Mutating a minibinder against a cupin domain-containing protein

Target, a cupin domain-containing protein: MKHVVVKSAQAQPREYMGVRFELLATGSRSMVTKMLFETKNKVPVHRHPNEQSSYVISGRYQLKVDGQTYELAAGDSYSVQADTDHAIDVSEAGQTIDVFAPPREDFR

Starting binder and first reference: GMSAEEERLYREYQRSLQRVNRALRELTEEEKERVYELLSIGVEGDMAAKVKALRRAMEMIEESR

Co-folded model of the target and the binder:
């Protein structure tokens, strides 16, 4: 197993569904990203084969999954299982750390 | 598990989602909002409905060019 360190200056800018994000450390089994949400952003309902775990650094969001809506604020976290429909609405701009397992190949 | 047809639809969904994602990068914020609205109408359904919604989104993007 090789070790990976990504310094903040080396973070790779990306964009998904109009949301800017930084691609951070990617190992063999997981990938870390930092999402940079603005209030105009919306992540429409979608699914992917990766389990998604997230930690909210700042901002306010509404996670919609399994017919439920969850209010999220700084310090909150969640995990959405693989192949599960979910959506994110942004009511206050901010940042989250998202971890995908396995790594999202479409983000490389 | 998934049948062969279900696997084909899921792969088509993934391809369609990527196509829309790529196209969004060239849209104005107003155009993006219209696309998101269309996608939100269609995505509560089965996989075939999701693919149909993504294809409609691509048609709308292409017609607006």
């Amino acid at each position: 197993m090789k070790h990976v360190v990504v310094k903040s200056a080396q973070a790779q800018p990306r964009e998904y569904m109009g949301v800017r994000f930084e691609l951070l450390a990617t190992g063999s089994r997981s990938m870390v990203t930092k999402m940079l949400f603005e209030t105009k952003n919306k992540v429409p309902v979608h699914r992917h084969p990766n389990e998604q775990s997230s930690y909210v650094i700042s901002g306010r969001y509404q996670l919609k999954v399994d017919g439920q809506t969850y209010e999220l604020a700084a310090g909150d976290s969640y995990s959405v299982q693989a192949d599960t429909d979910h959506a994110i609405d942004v009511s206050e701009a901010g940042q989250t750390i998202d971890v995908f397992a396995p790594p999202r190949e479409d983000f490389r | 598990g998934m049948s062969a047809e279900e696997e084909r639809l899921y792969r088509e969904y993934q391809r369609s989602l990527q196509r829309v994602n790529r196209a969004l990068r060239e849209l104005t914020e107003e155009e993006k909002e219209r696309v998101y609205e269309l996608l939100s109408i269609g995505v509560e359904g089965d996989m075939a409905a999701k693919v149909k919604a993504l294809r409609r989104a691509m048609e709308m993007i292409e017609e607006s060019r």

All structures and binding outcomes described here were predicted by computation, not measured.

For the K50H mutant, predicted binding to the target deteriorated. Binder Lys50, on helix 3, had formed a salt bridge with target Asp85 despite lying near the positive target Arg47. The mutant could not be placed reliably, but a shorter, mostly neutral histidine would probably lose that bridge.

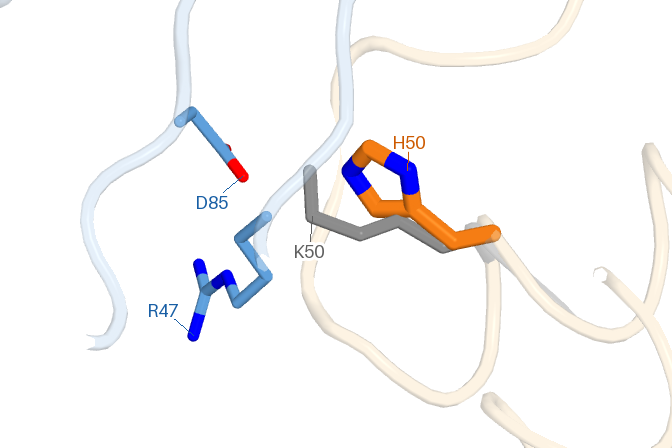
K50H overlaid on the reference pose, with the old side chain gray, the new one orange, and target Arg47 and Asp85 blue. Dashes in these pictures mark polar contacts in a single prediction; only those that persist from model to model count as bonds in the text.

The predicted effect of R25H with E29R, judged against the reference, was a reduction in binding. Binder Arg25 had hydrogen-bonded to the backbone of target Glu15, and binder Glu29 had paired with target Lys40. No dependable pose emerged. Either the shorter reach of histidine or repulsion between arginine and the lysine could have been responsible.

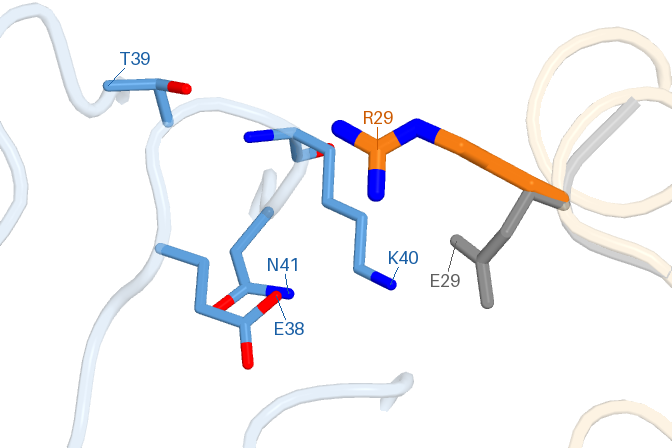
E29R overlaid on the reference pose, near target Glu38, Thr39, Lys40 and Asn41.

Carrying V43S, the binder formed a weaker modelled interaction than the reference. Binder Val43, on helix 2, had only grazed target Val45 and Asp85, and the mutant's position was uncertain. Such marginal contacts did not explain the loss.

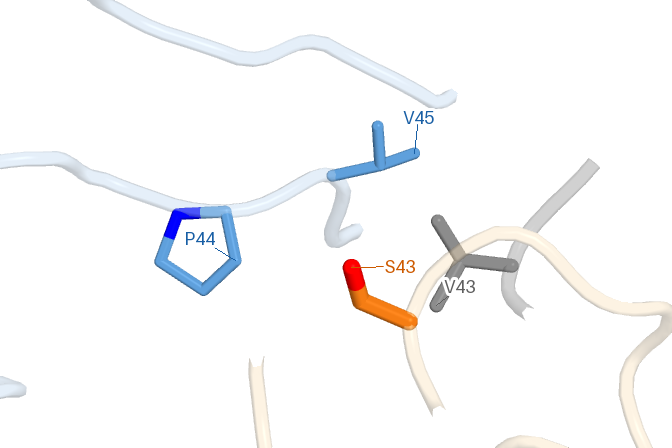
V43S beside target Pro44 and Val45.

For the Y10F and Y13R mutant, computed binding deteriorated. On binder helix 1, Tyr10 had hydrogen-bonded to target Asp83 and Tyr13 to the backbone of target Arg47, with both resting against that arginine. Phenylalanine lacks the hydroxyl, and a new arginine could repel the target's, but the pose was unresolved and the two effects could not be separated.

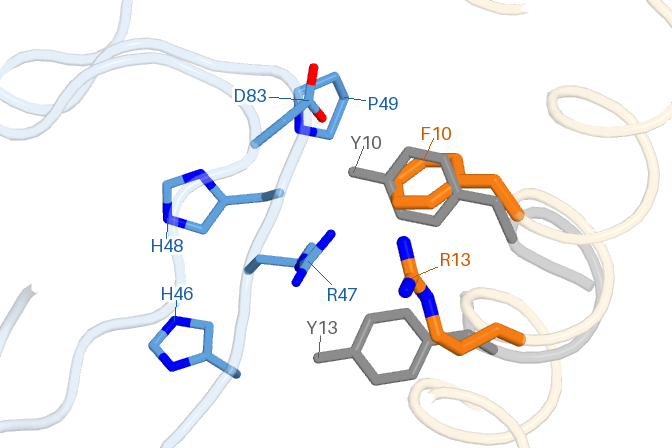
Y10F and Y13R overlaid on the reference pose, near target Arg47, His48 and Asp83.

The effect of Y10W was a reduction in predicted binding, with no reliable placement. Tryptophan kept binder position 10 aromatic, but its larger ring and differently placed donor may have fitted poorly where tyrosine had met target Arg47 and Asp83.

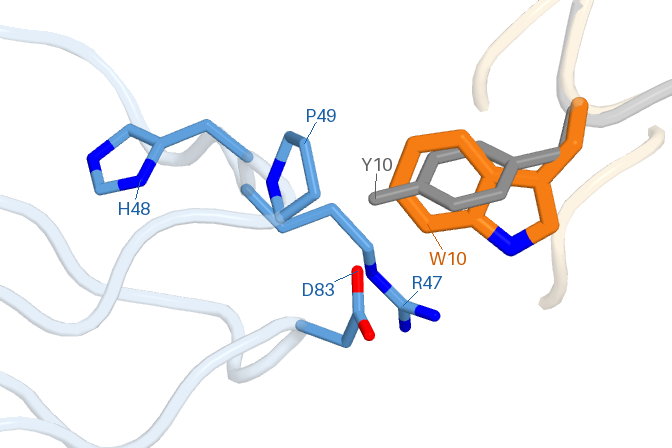
Y10W overlaid on the reference pose, near target Arg47, Pro49 and Asp83.

With M47I, the binder's modelled interaction was weaker than the reference's. Binder Met47 had lain against target Arg47. The new arrangement was uncertain, though a shorter, branched isoleucine might follow the arginine's side chain less easily than flexible methionine.

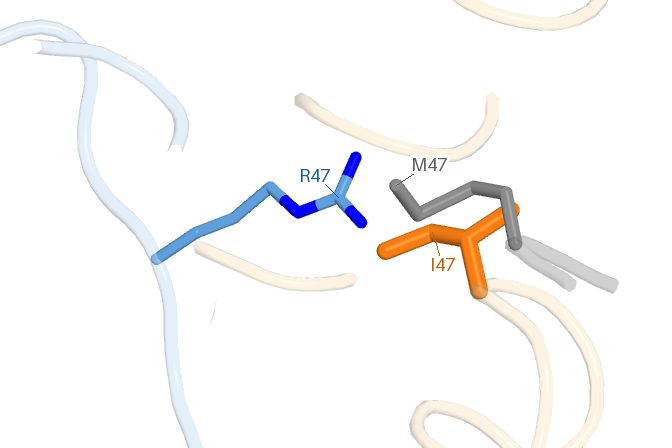
M47I beside target Arg47.

For the Y10F and L24R mutant, binding was predicted to decline, and no trustworthy pose was found. The binder lost the Tyr10 hydroxyl that had bonded to target Asp83, while a charge replaced its Leu24 beside the nonpolar target Met17. Either change was a plausible cost.

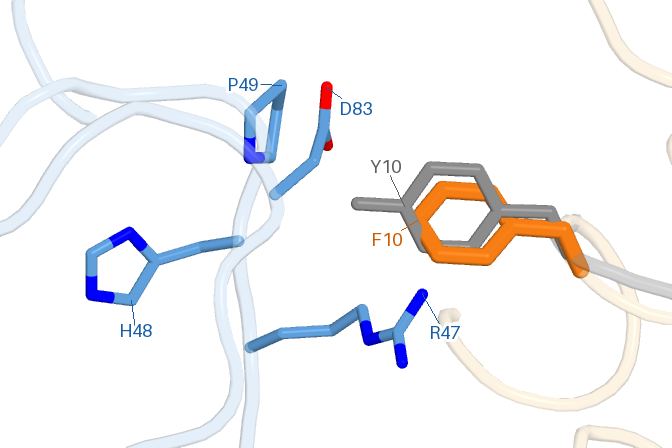
Y10F overlaid on the reference pose, near target Arg47, His48 and Asp83.

The computed effect of N21R with R25E was reduced binding. Binder Asn21 had rested on target Tyr16 and hydrogen-bonded to the backbone of target Met17, while binder Arg25 had bonded to the backbone of target Glu15. The mutant's placement was unclear. Arginine may have been too long at 21, and glutamate at 25 could not donate the old bond.

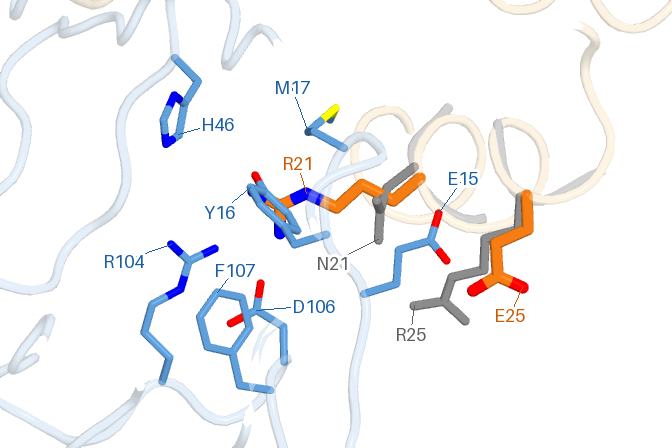
N21R and R25E overlaid on the reference pose, near target Glu15, Tyr16 and Met17.

Carrying E29A and V43L, the binder was expected to hold the target more weakly than the reference did. Alanine removed the charge that had paired with target Lys40, and leucine added bulk at the fringe of target Val45 and Asp85. The pose was unsettled, and neither mutation could be singled out.

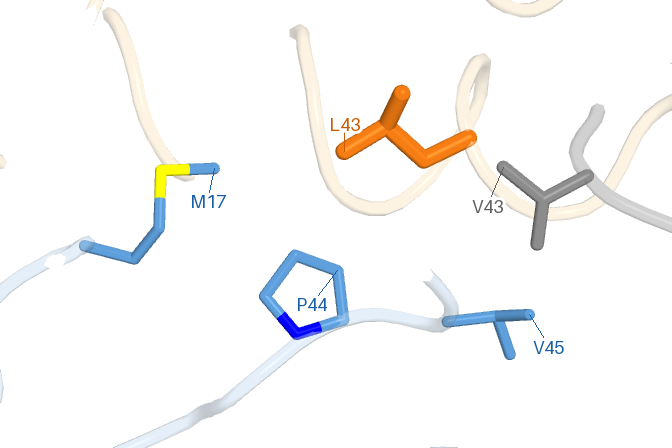
V43L with target Met17, Pro44 and Val45.

For the V43S and A57I mutant, predicted binding improved. The binder shifted, leaving its Ser43 just brushing target Lys42. Binder Tyr10 moved its hydrogen bond from target Asp83 to Asp85, and binder Tyr13 moved its packing and backbone bond from target Arg47 to Val45. Position 57, on helix 3, made no lasting target contact before or after. Since V43S alone had fared worse, Ile57 appeared to make the difference in this pairing, perhaps through packing within the binder. The double mutant became the reference.

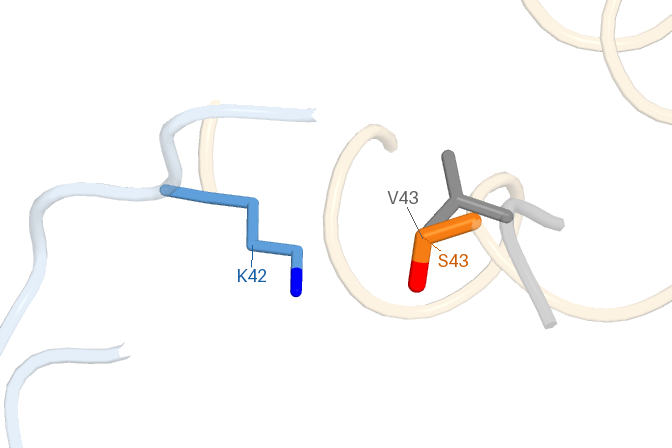
V43S near target Lys42, with the old binder overlaid on the new pose.

The effect of M2I with L17K, judged against this new reference, was a large reduction in predicted binding, without a credible pose. Binder Met2, in a loop, had scarcely reached target Arg47, whereas binder Leu17 had sat against target Met17 and Pro44. Burying a lysine in that nonpolar patch seemed the likelier cost, though it was not tested alone.

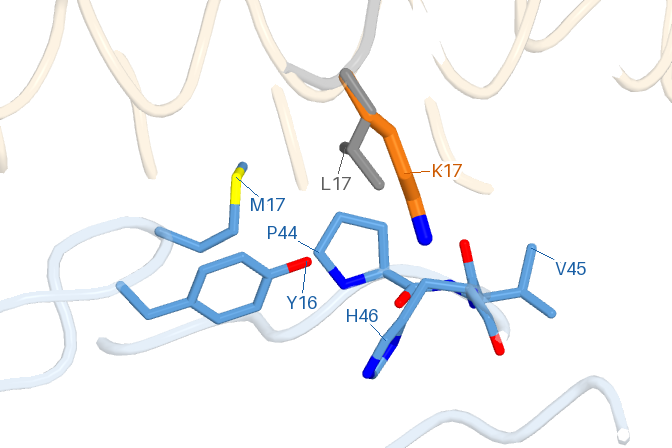
L17K overlaid on the reference pose, near target Met17, Pro44 and His46.

Carrying Q14D and L24Y, the binder formed a far stronger modelled interaction than the reference. Binder Tyr24 kept leucine's contact with target Met17 and extended it to Gly18, while position 14 traded a faint contact with target Arg47 for one with Pro49. The pose moved again. Binder Tyr13 returned to target Arg47, binder Leu17 gained target His46, and binder Tyr10 lost its contacts with target Arg47 and Asp85. A broad ring may suit the surface that glycine leaves open, but the mutations were not separated here. Both entered the reference.

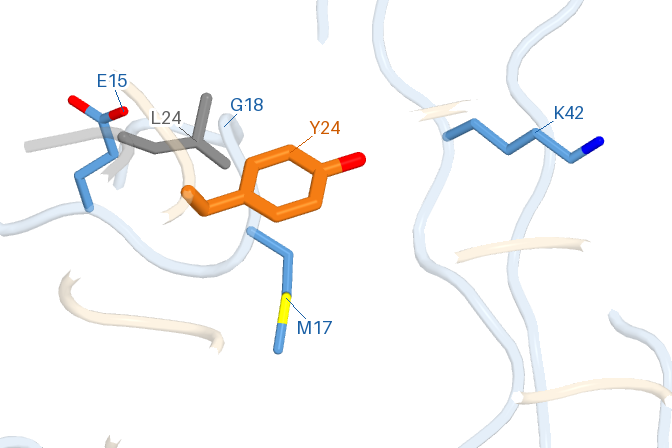
L24Y with target Glu15, Met17, Gly18 and Lys42.

For the D14E and K50M mutant, predicted binding deteriorated sharply. Binder position 14 still only skimmed target Pro49. Binder Met50 lost lysine's salt bridge to target Asp85 and its packing against Arg47, making just a light contact with target Val45. Binder Leu17 also left target His46, although binder Tyr10 and Val20 gained packing. As with K50H, loss of the charge pair was a plausible cause.

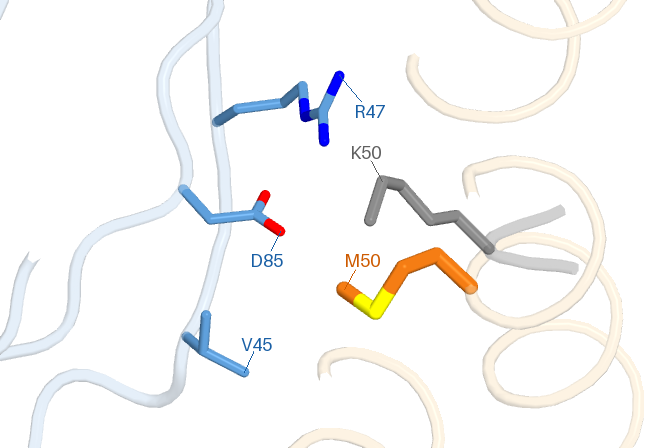
K50M with target Val45, Arg47 and Asp85.

The computed effect of L39A with K50V was a large drop in binding, and the complex was poorly defined. Binder Leu39 had leaned on target Pro44, which alanine would struggle to reach, and valine could not replace the bridge to target Asp85. Both losses may have contributed.

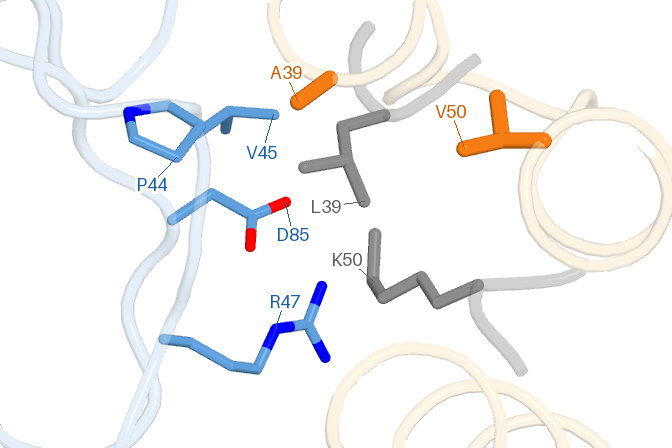
L39A and K50V with target Pro44, Val45, Arg47 and Asp85.

With Y13W and L17F, the binder's predicted interaction was far weaker than the reference's. Binder Tyr13 had lain along target Arg47 and bonded to its backbone, and binder Leu17 had fitted against target Met17 and His46. No reliable pose remained. The larger rings may have crowded these sites, and tryptophan also lacked the tyrosine hydroxyl.

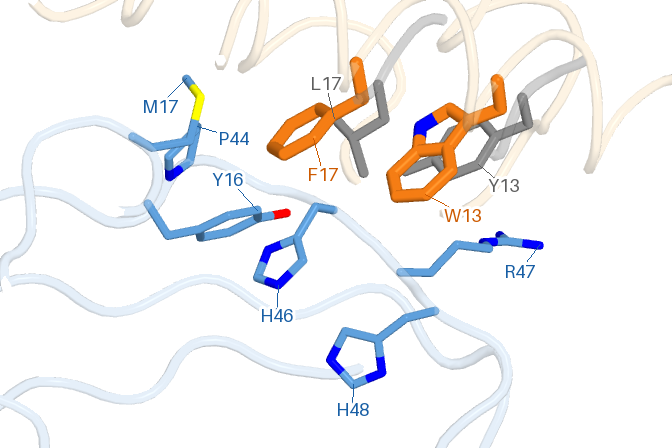
Y13W and L17F with target Met17, His46 and Arg47.

For the Y10M and M47L mutant, modelled binding fell steeply. Binder Tyr10 had contacted target Asp83, and binder Met47 target Arg47, but the new contacts could not be established. Each position had already responded poorly to a single mutation, so losing the phenolic ring, introducing a branch at 47, or both could have mattered.

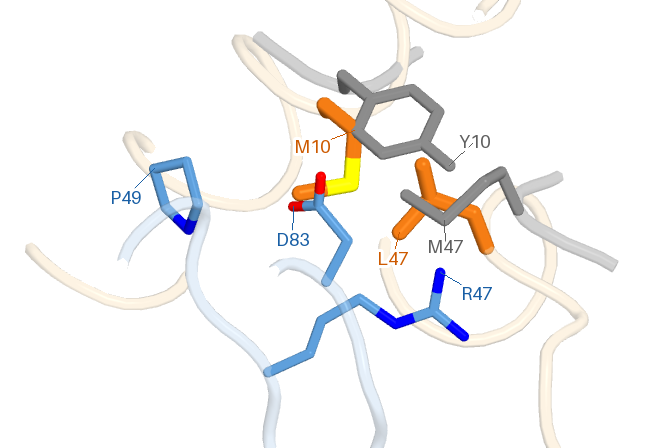
Y10M and M47L with target Arg47, Pro49 and Asp83.

The effect of Y24I, judged against the reference, was a reduction in predicted binding. Binder Ile24 still touched target Met17 and Gly18, but the pose shifted. Binder Tyr13 slipped from target Arg47 back to Val45, and binder Leu17 lost target His46. This partial reversal of the earlier shift suggested that the ring at 24 helped set the position of helix 1.

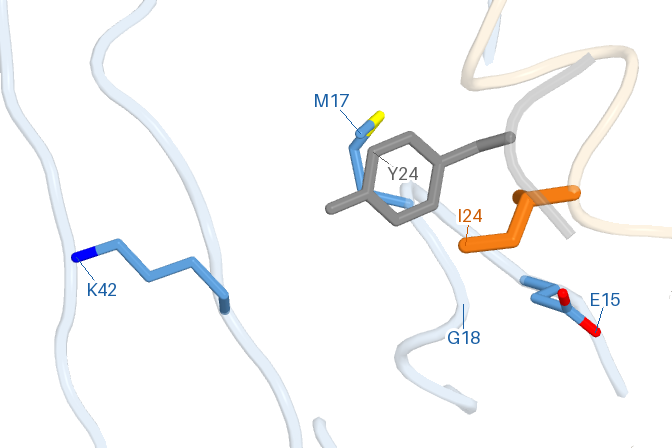
Y24I with target Glu15, Met17, Gly18 and Lys42.

Carrying D14M, the binder formed a stronger predicted interaction than the reference. Where aspartate had hardly reached target Pro49, binder Met14 settled against both His48 and Pro49 of the target. Binder Tyr10 gained packing with target Arg47 and His48 and a hydrogen bond to the His48 backbone, while binder Met47 left target Arg47. A long, nonpolar side chain probably covered the histidine and proline rings better than an acid did. This mutant became the reference.

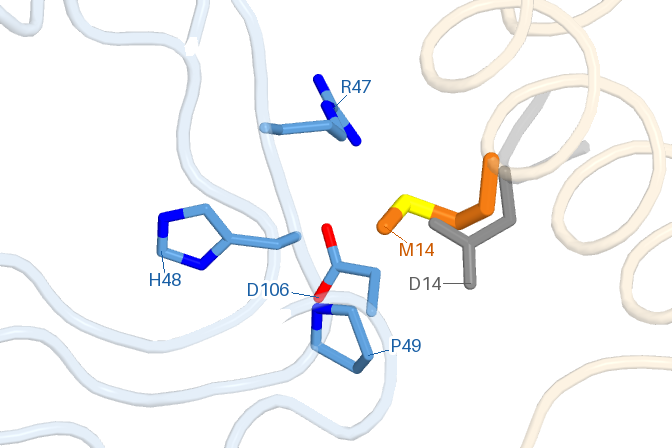
D14M with target Arg47, His48, Pro49 and Asp106.

For the Q18E and Y36H mutant, predicted binding persisted about unchanged. Binder Gln18 had been at the edge of target Asp106, and glutamate put a like charge there. Binder His36 kept tyrosine's contact with target Pro44 and added target Lys42. The effects may have been small or may have cancelled, and neither mutation was kept.

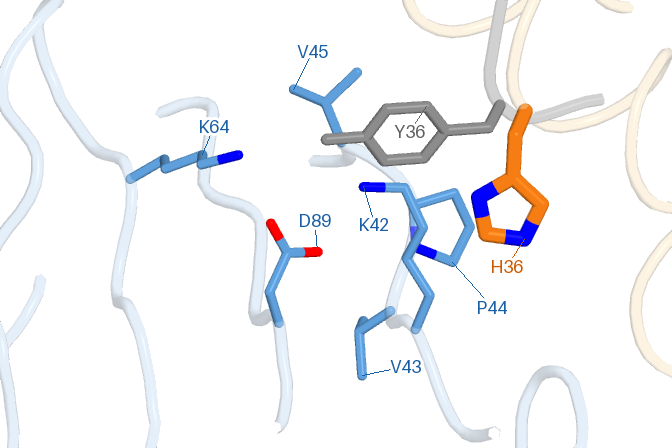
Y36H with target Lys42, Val43, Pro44 and Val45.

The best design carried Q14M (by way of aspartate), L24Y, V43S and A57I. It had a confidently modelled interface and was predicted to bind far better than the start.

Final binder: GMSAEEERLYREYMRSLQRVNRAYRELTEEEKERVYELLSIGSEGDMAAKVKALRRIMEMIEESR

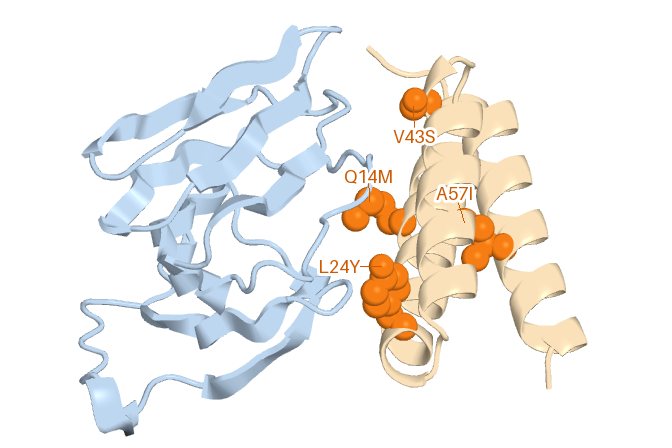
The final complex, with the target pale blue, the binder pale orange and the side chains that differ from the start as orange spheres.

Overall, the predictions favored a binder that laid helix 1 across two target stretches, Tyr16 to Gly18 and His46 to Pro49. Binder positions 10 and 13 did best as tyrosines, combining packing around target Arg47 with hydrogen bonds to that loop's backbone and, for Tyr10, to target Asp83. Position 14 favored a long, nonpolar methionine over target His48 and Pro49. Around target Met17, the best binder used aliphatic Leu17 and Val20, a backbone-bonding Asn21 and an aromatic Tyr24. Its Tyr36 and Leu39 covered target Pro44, with histidine tolerated at 36 alongside Q18E, and its Lys50 supplied a positive charge for target Asp85. Binder Ser43 was favored only together with Ile57.

The predictions argued against removing the charge at binder position 50, replacing Tyr10, or putting a branched side chain at 47. Charges facing target Met17, larger rings at 13 and 17, a shortened side chain at 39, and replacements of the polar residues at 21, 25 and 29 were also disfavored, although that evidence came only from paired mutations.